User: What surface does this minibinder cover on the pyrin domain of rat NACHT, LRR and PYD domains-containing protein 3?

Target: MKMMSVRCKLAQYLEDLEDVDLKKFKMHLEDYPPEKGCVPIPRGQMEKADHLDLATLMIDFNGEEKAWGMAVWIFAAINRRDLWEKAKKDQPE

Starting binder, 79 residues: NRIEEAANAINDLLFSIFKEARQAIRELAEEAGGSEEAKEIASELIAELHDIKPELVEITFEAASRLEELEEESEGGNQ

Co-folded model of the target and the binder:
């Protein structure tokens, strides 16, 4: 039975983003409303992050549940309807 | 395709409107005196606004998907 950590699943979704979409994703992540209680990722670390680094950073700073929810929202924000639909269905417990 | 482009434009507009509304709510709290109570009210409204946004995005994307399916059924039958 395959078991994938939330970090690995999130990284898989992020790997589908080409360079332009990844830049947009990072912009929206930086602009995510702090009123939702999210902890911002330092800009220096985020700018250097590849897809796996970014998944790790999102989870380290905000926890698995918030990180996933933020990703779902940002996929919508960058008009990746395909990823948005899949990630909503694949949401970890 | 034109349906997808329209849906993306609507979605971009929604996210832009919500960003401006969020900023306006923060400014309103400052004009009300910037008290801790005013800031808490603003934070609650911004959080509630964020919770409403998913429904609007879902309507937009669902409409696009259904219209694309209808268009494909019409064109697919001819090909």
């Amino acid at each position: 039975m395959k078991m994938m950590s939330v970090r690995c699943k999130l990284a898989q979704y992020l790997e589908d983003l080409e360079d332009v979409d990844l830049k947009k994703f990072k912009m929206h992540l930086e602009d995510y409303p702090p009123e939702k209680g999210c902890v911002p990722i330092p800009r220096g670390q985020m700018e250097k992050a590849d897809h796996l680094d970014l998944a790790t950073l999102m989870i380290d700073f905000n926890g698995e549940e918030k990180a996933w929810g933020m990703a779902v929202w940002i996929f919508a924000a960058i008009n990746r309807r395909d990823l948005w639909e899949k990630a909503k269905k694949d949401q970890p417990e | 395709n034109r349906i997808e482009e329209a849906a993306n434009a609507i979605n971009d507009l929604l996210f832009s409107i919500f960003k401006e509304a969020r900023q306006a709510i923060r400014e309103l709290a400052e004009e009300a005196g910037g008290s801790e109570e005013a800031k808490e009210i603003a934070s609650e409204l911004i959080a509630e606004l964020h919770d409403i946004k998913p429904e609007l995005v879902e309507i937009t994307f669902e409409a696009a998907s259904r219209l694309e399916e209808l268009e494909e059924e019409s064109e697919g039958g001819n090909q």

Advisor: The modelled site is mostly helical. One stretch of the target supplies Asp31, Tyr32, Pro33, Pro34, Glu35 and Lys36, and another supplies Trp73, Ala76, Ala77, Asn79, Arg81, Trp84 and Lys88. The starting binder has no reliable placement on the target. Every structure and binding verdict here is computed, not measured.

User: Is His50Phe/Phe61Trp in the binder deleterious to binding?

Advisor: No, it is predicted to be slightly advantageous, and this mutant becomes the current lead. On the binder's second helix, Phe50 nestles against target Tyr32, Pro33, Lys36 and Trp73, while Trp61 meets target Ala76, Asn79, Arg81 and Trp84. The rings plausibly anchor two largely nonpolar patches, though their contributions cannot be separated.

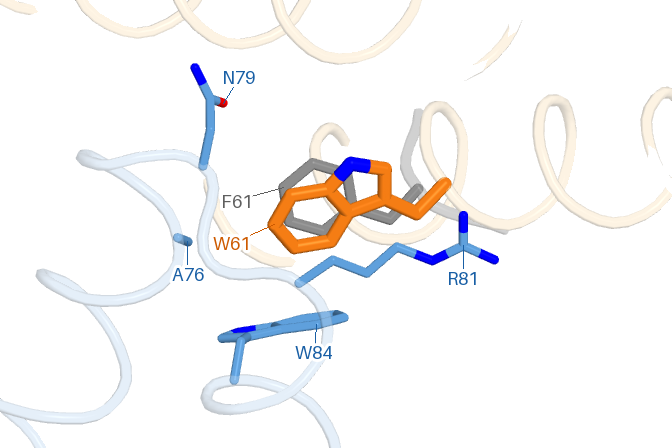
Phe61Trp beside target Ala76, Asn79, Arg81 and Trp84, with the old side chain gray, the new one orange and target residues blue. In every panel, a dashed line is a polar contact in that particular model; only those that persist from model to model count as bonds in the text.

User: Does Glu4Asp leave binding unchanged?

Advisor: Yes, predicted binding is essentially unchanged, so the lead stays. Glu4, on the binder's first helix, has no stable partner, whereas aspartate forms a salt bridge with target Arg81. Contacts lost elsewhere, with target Asp31 and Trp73, may offset that gain.

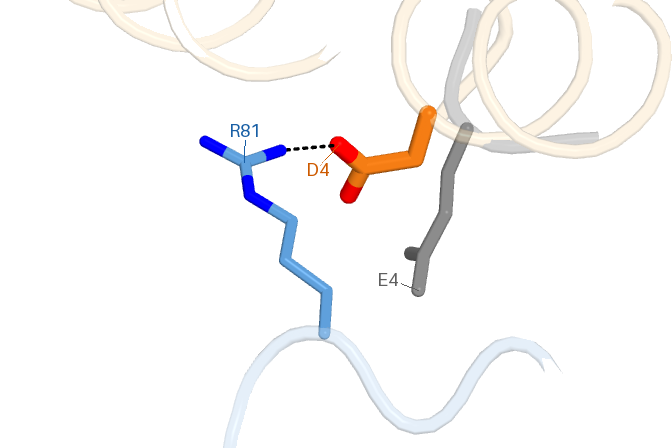
Glu4Asp beside target Arg81.

User: Claim: the Ser65Asp mutant binds better than the current lead. Agree or disagree?

Advisor: Disagree; it is predicted to be about equal and is not kept. This second-helix position trades a hydrogen bond to target Arg81 for a salt bridge. Elsewhere, contacts appear with target Asn79 and Asp31 while others disappear at Ala76 and Trp84, perhaps an even exchange.

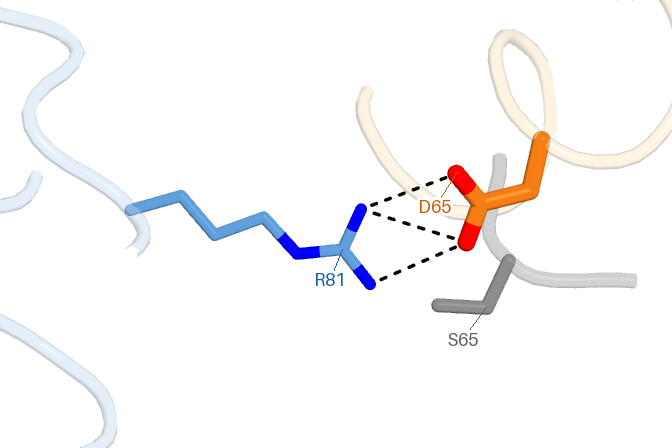
Ser65Asp beside target Arg81.

User: Does Asn11Lys/Pro54Ile give better affinity than the current lead has?

Advisor: No, predicted affinity is poorer, with no dependable bound structure. In the lead, first-helix Asn11 hydrogen-bonds to target Asn79 and the backbone of target Ala76, while second-helix Pro54 makes no lasting contact. A long lysine may fail to reproduce those bonds, but neither mutation is isolated.

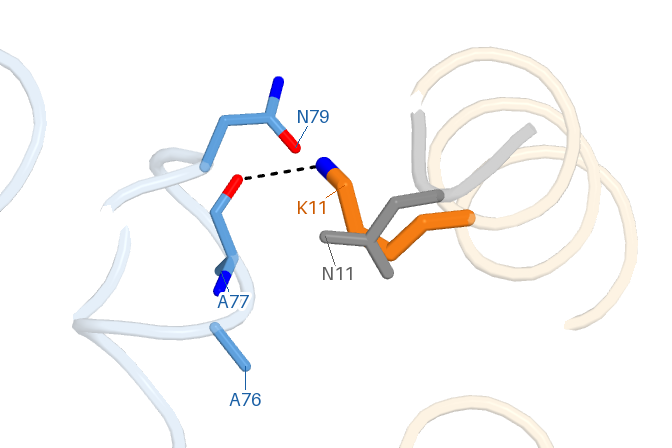
Asn11Lys near target Ala76, Ala77 and Asn79.

User: Is Ile46His deleterious to binding?

Advisor: Yes, the prediction is deleterious. Ile46, on the binder's second helix, rests against target Glu35, and with histidine the binder cannot be placed reliably. The flat imidazole may fit that spot less well.

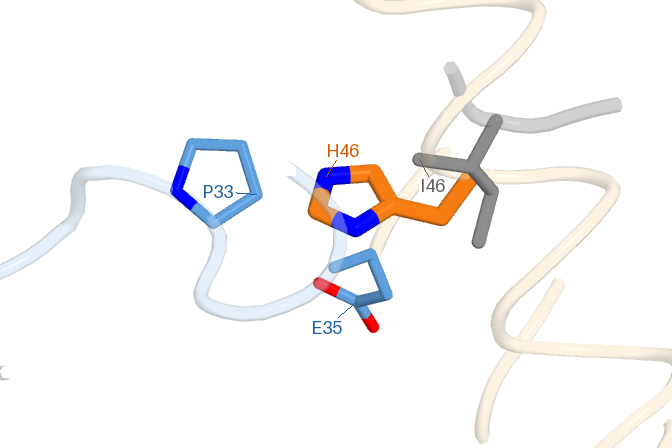
Ile46His near target Pro33 and Glu35.

User: Does Trp61Ile leave binding unchanged?

Advisor: No, computed binding goes down and the docking becomes uncertain. The tryptophan spans target Ala76, Asn79, Arg81 and Trp84. In this lead, at least, a smaller branched side chain seems unable to replace that broad surface.

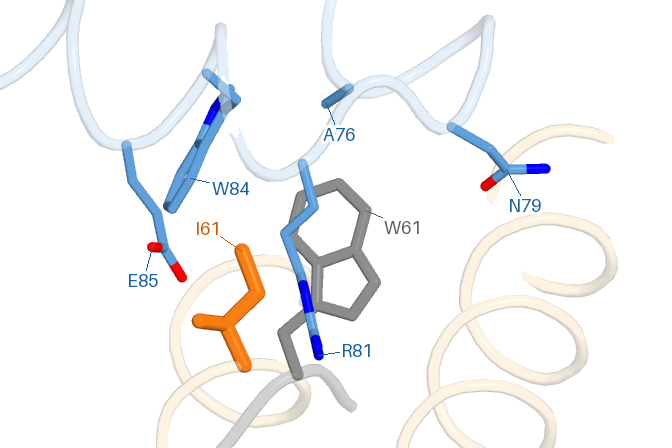
Trp61Ile among target Ala76, Asn79, Arg81, Trp84 and Glu85.

User: Claim: Ala47Glu/Pro54Phe/Val57Ala makes a better binder than the current lead. Agree or disagree?

Advisor: Disagree; its predicted binding is probably worse, and no convincing complex emerges. On the lead's second helix, Ala47 grazes target Glu35 and Lys36, Pro54 has no steady partner, and Val57 leans on target Trp84. Repulsion from target Glu35 or loss of valine's packing could contribute, as could the added ring.

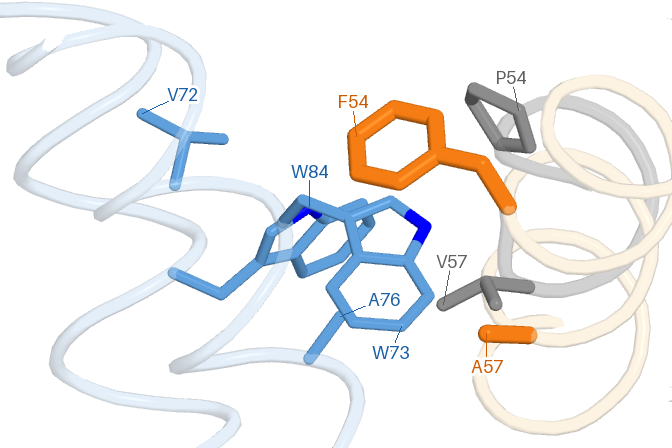
Pro54Phe/Val57Ala near target Val72, Trp73, Ala76 and Trp84.

User: Does Ala47Tyr/Val57Trp improve on the current lead's affinity?

Advisor: No, poorer affinity is expected. Large rings replace the small side chains facing target Glu35, Lys36 and Trp84. They may crowd the interface, but the mutant's placement is too uncertain to show that.

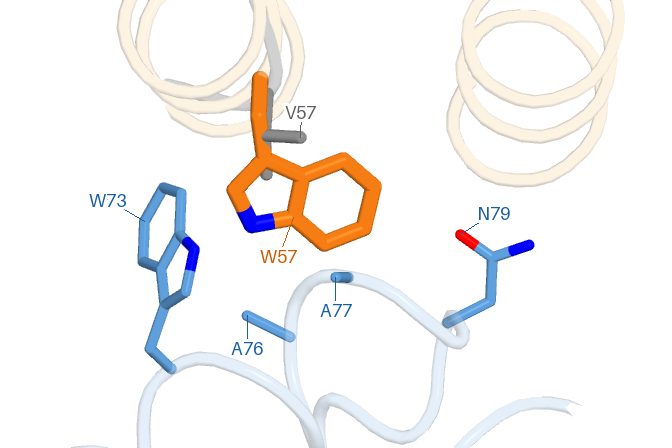
Val57Trp near target Trp73, Ala76, Ala77 and Asn79, with the old binder laid onto the new pose.

User: Is Asn8Leu/Ile46Lys/Pro54Met deleterious?

Advisor: Yes, it is predicted to harm binding, and it yields no trustworthy complex. In the lead, first-helix Asn8 lies against target Asn79 and Ile46 against target Glu35, while Pro54 lacks a regular contact. Lysine near a glutamate looks attractive, but that possible pairing does not carry this combination.

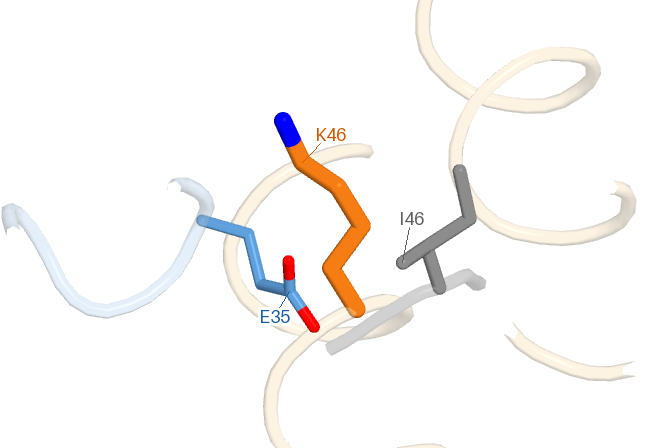
Ile46Lys beside target Glu35.

User: Does Asp12Ser/Arg22Gln/Pro54Ala leave binding unchanged?

Advisor: No, predicted binding rises sharply, making this the current lead. On the binder's first helix, Ser12 keeps aspartate's hydrogen bond to target Asn79. Gln22 gives up arginine's salt bridge and backbone hydrogen bond with target Asp31 and only brushes target Pro33. Binder Ala54 now sits against target Trp73, although other contacts with target Trp73 and Trp84 are lost.

Proline lacks the backbone hydrogen that helical bonding needs, so alanine may steady the second helix. Still, no single mutation can take the credit, and earlier combinations replacing this proline bring no gain.

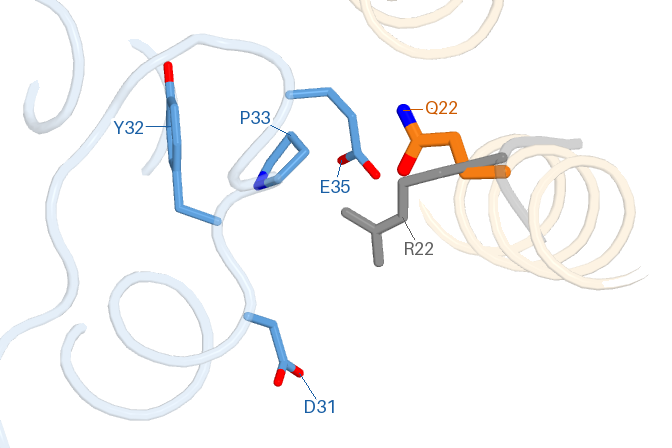
Arg22Gln near target Asp31, Tyr32, Pro33 and Glu35.

User: Claim: Glu4Asp/Arg26Tyr/Ala47Ser binds better than the current lead. Agree or disagree?

Advisor: Disagree; it is predicted to bind far worse. Binder Asp4 gains a salt bridge to target Arg81, and Ser47 a hydrogen bond to target Lys36. On the first helix, Tyr26 replaces arginine's salt bridge to target Glu35 with a hydrogen bond and packing. Among other shifts, binder Lys19 loses its bridge to target Asp31, so the lost charge pairs may outweigh the gains.

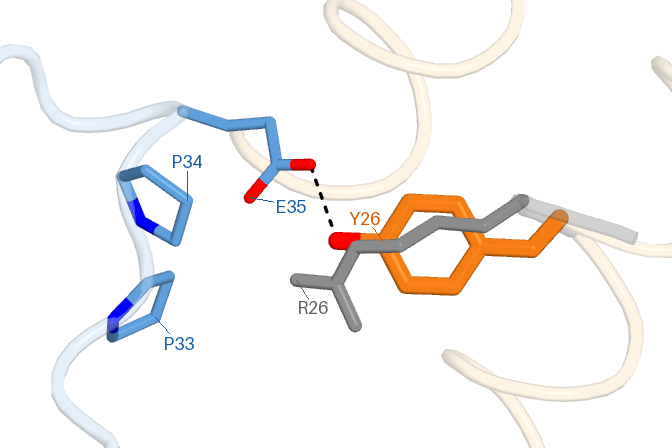
Arg26Tyr near target Pro33, Pro34 and Glu35.

User: Does Arg26Tyr/Glu36Pro/Ala47Ser give better affinity than the current lead has?

Advisor: No, computed affinity is far poorer. Binder Tyr26 and Ser47 again hydrogen-bond to target Glu35 and Lys36, and arginine's salt bridge is gone. Binder position 36, in the second helix, has no steady target contact either way, though proline could disturb the fold. Binder Phe15 also slips off target Ala76 and Ala77.

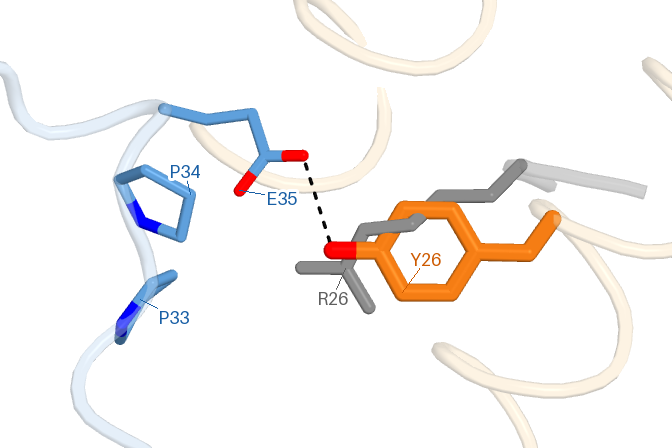
Arg26Tyr with target Pro33, Pro34 and Glu35.

User: Is Ser43His/Ile46Asn/Glu58Leu deleterious to binding?

Advisor: Yes, modelled binding suffers. All three sit on the binder's second helix. His43 and Asn46 preserve contact with target Glu35, the asparagine adding a hydrogen bond. Leu58 touches target Trp73 as well as Trp84, but forfeits glutamate's salt bridge to target Lys88, which may be the costly part.

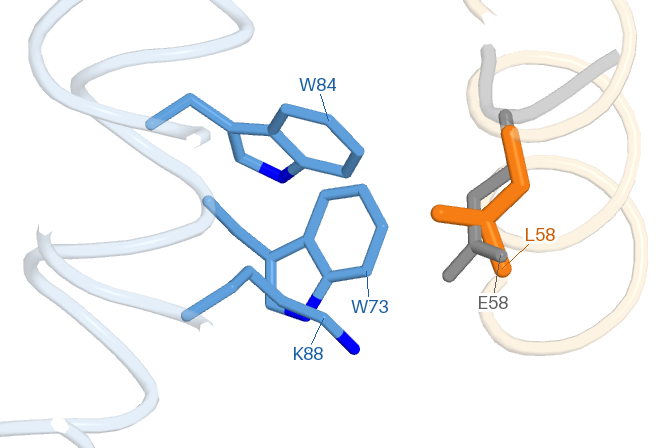
Glu58Leu near target Trp73, Trp84 and Lys88.

User: Does binding stay the same with Phe15Ile/Ile46Tyr/Trp61Glu?

Advisor: No, predicted binding falls steeply, leaving no credible docked arrangement. In the lead, first-helix Phe15 covers target Ala76 and Ala77, Ile46 meets target Glu35, and Trp61 covers target Ala76, Arg81 and Trp84. Removing two packed rings and putting a charge at one site plausibly hurts, though the tyrosine may share the blame.

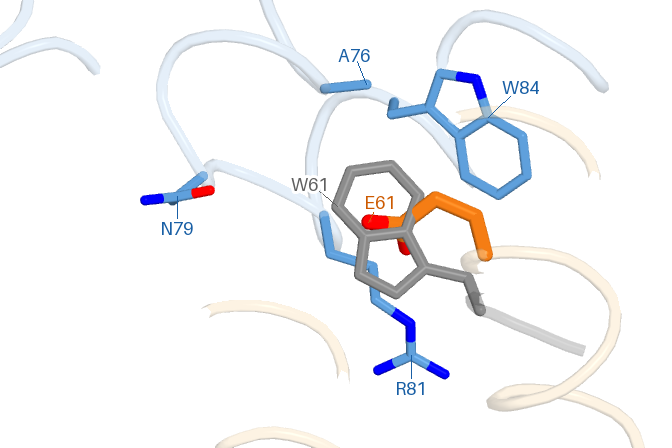
Trp61Glu among target Ala76, Asn79, Arg81 and Trp84.

User: Claim: Arg26Tyr/Ala47Ser is a better binder than the current lead. Agree or disagree?

Advisor: Disagree; it is expected to bind far worse. Binder Ser47 hydrogen-bonds to target Lys36, and Tyr26 lies against target Glu35 with a hydrogen bond in place of the salt bridge. This pair is thus sufficient for a large drop, perhaps because neutral tyrosine cannot complement the glutamate's charge.

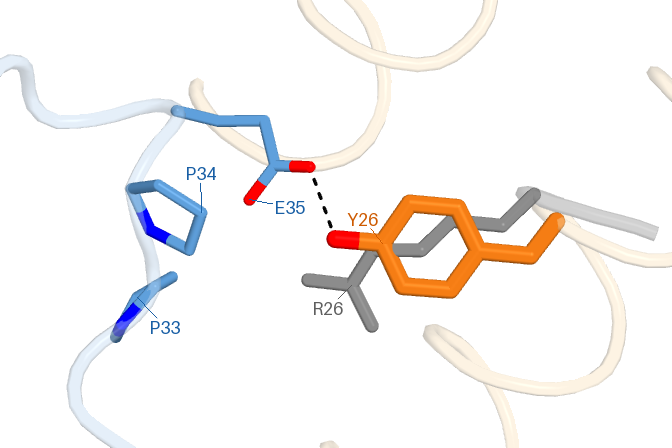
Arg26Tyr alongside target Pro33, Pro34 and Glu35.

User: Does Ala54Ile/Trp61Thr give better affinity than the current lead has?

Advisor: No, predicted affinity is about equal, so the lead stays. Binder Ile54 keeps the packing against target Trp73 and adds a backbone hydrogen bond, while Thr61 still reaches target Ala76, Arg81 and Trp84. Tryptophan is therefore replaceable here, despite the Trp61Ile result. Ile54 may compensate, or this lead may be more tolerant.

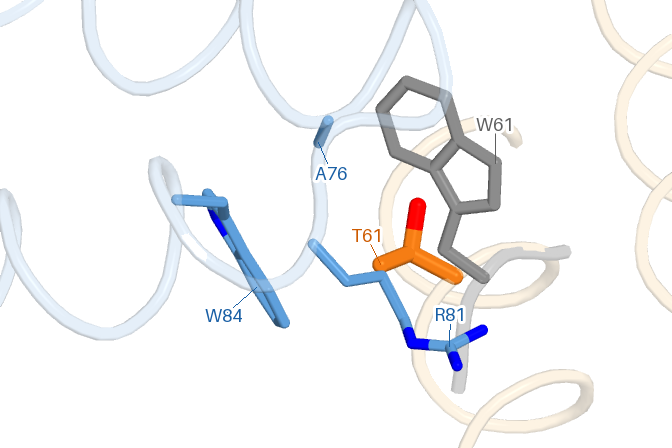
Trp61Thr near target Ala76, Arg81 and Trp84, with the old binder laid onto the new pose.

User: Is Ser65Lys deleterious to binding?

Advisor: No, it gives a slight predicted advantage and joins the current lead. Both serine and lysine only skim target Arg81 in this background, so the contacts do not explain the gain.

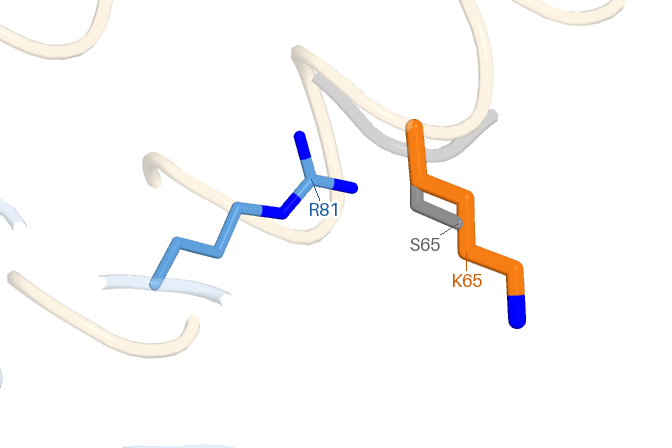
Ser65Lys beside target Arg81.

User: Does Ala47Ser alone leave binding unchanged?

Advisor: Yes, computed binding is about the same, and the mutation is not kept. Serine turns a glancing contact with target Lys36 into a hydrogen bond, and binder Glu4 gains a salt bridge to target Arg81. This neutrality points to Arg26Tyr as the likely cause of the large losses in mutants carrying both, although the lead now also has Lys65.

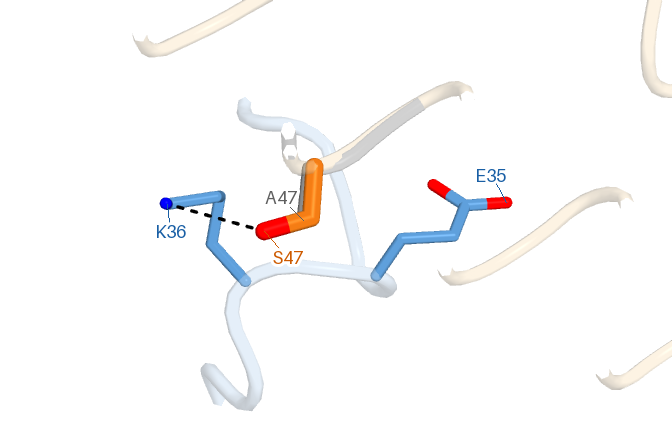
Ala47Ser near target Glu35 and Lys36.

User: Which design is best overall, and what does this target want from a binder?

Advisor: The best carries Asp12Ser/Arg22Gln/His50Phe/Pro54Ala/Phe61Trp/Ser65Lys. It is predicted to bind far better than the start, with moderate confidence in its interface.

Final binder: NRIEEAANAINSLLFSIFKEAQQAIRELAEEAGGSEEAKEIASELIAELFDIKAELVEITWEAAKRLEELEEESEGGNQ

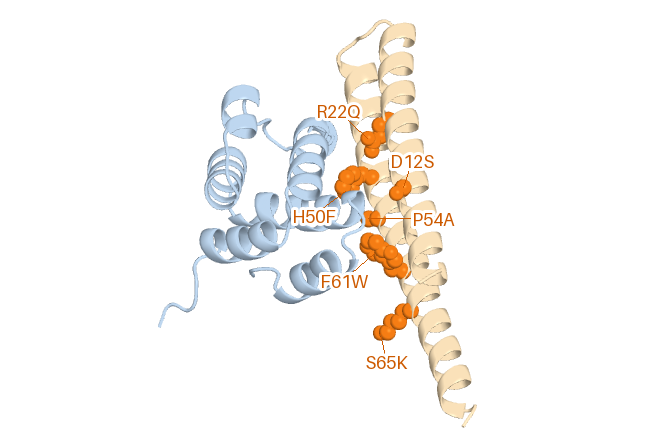
The whole final complex, with the target pale blue, the binder pale orange and side chains that differ from the start as orange spheres.

The predictions favor a nonpolar core. Binder Phe50, Ala54 and Val57 gather around target Trp73, Phe15 covers target Ala76 and Ala77, and Trp61 lies against target Arg81 and Trp84. Beside this core, the binder's small polar Asn8, Asn11 and Ser12 hydrogen-bond with target Asn79.

They also favor complementary charges around the edge. Binder Lys19 and Arg26 pair with target Asp31 and Glu35, while binder Asp51, Glu58 and Glu68 pair with target Lys36, Lys88 and Arg81, respectively. The case for keeping Arg26 is strongest, and extra polar contacts do not automatically help.

On the binder, the predictions argue against tyrosine at 26 and histidine at 46 and, less directly, against large rings at 47 and 57 or losing the acid at 58. They favor keeping tryptophan at 61, where a smaller side chain holds up only as threonine paired with Ile54.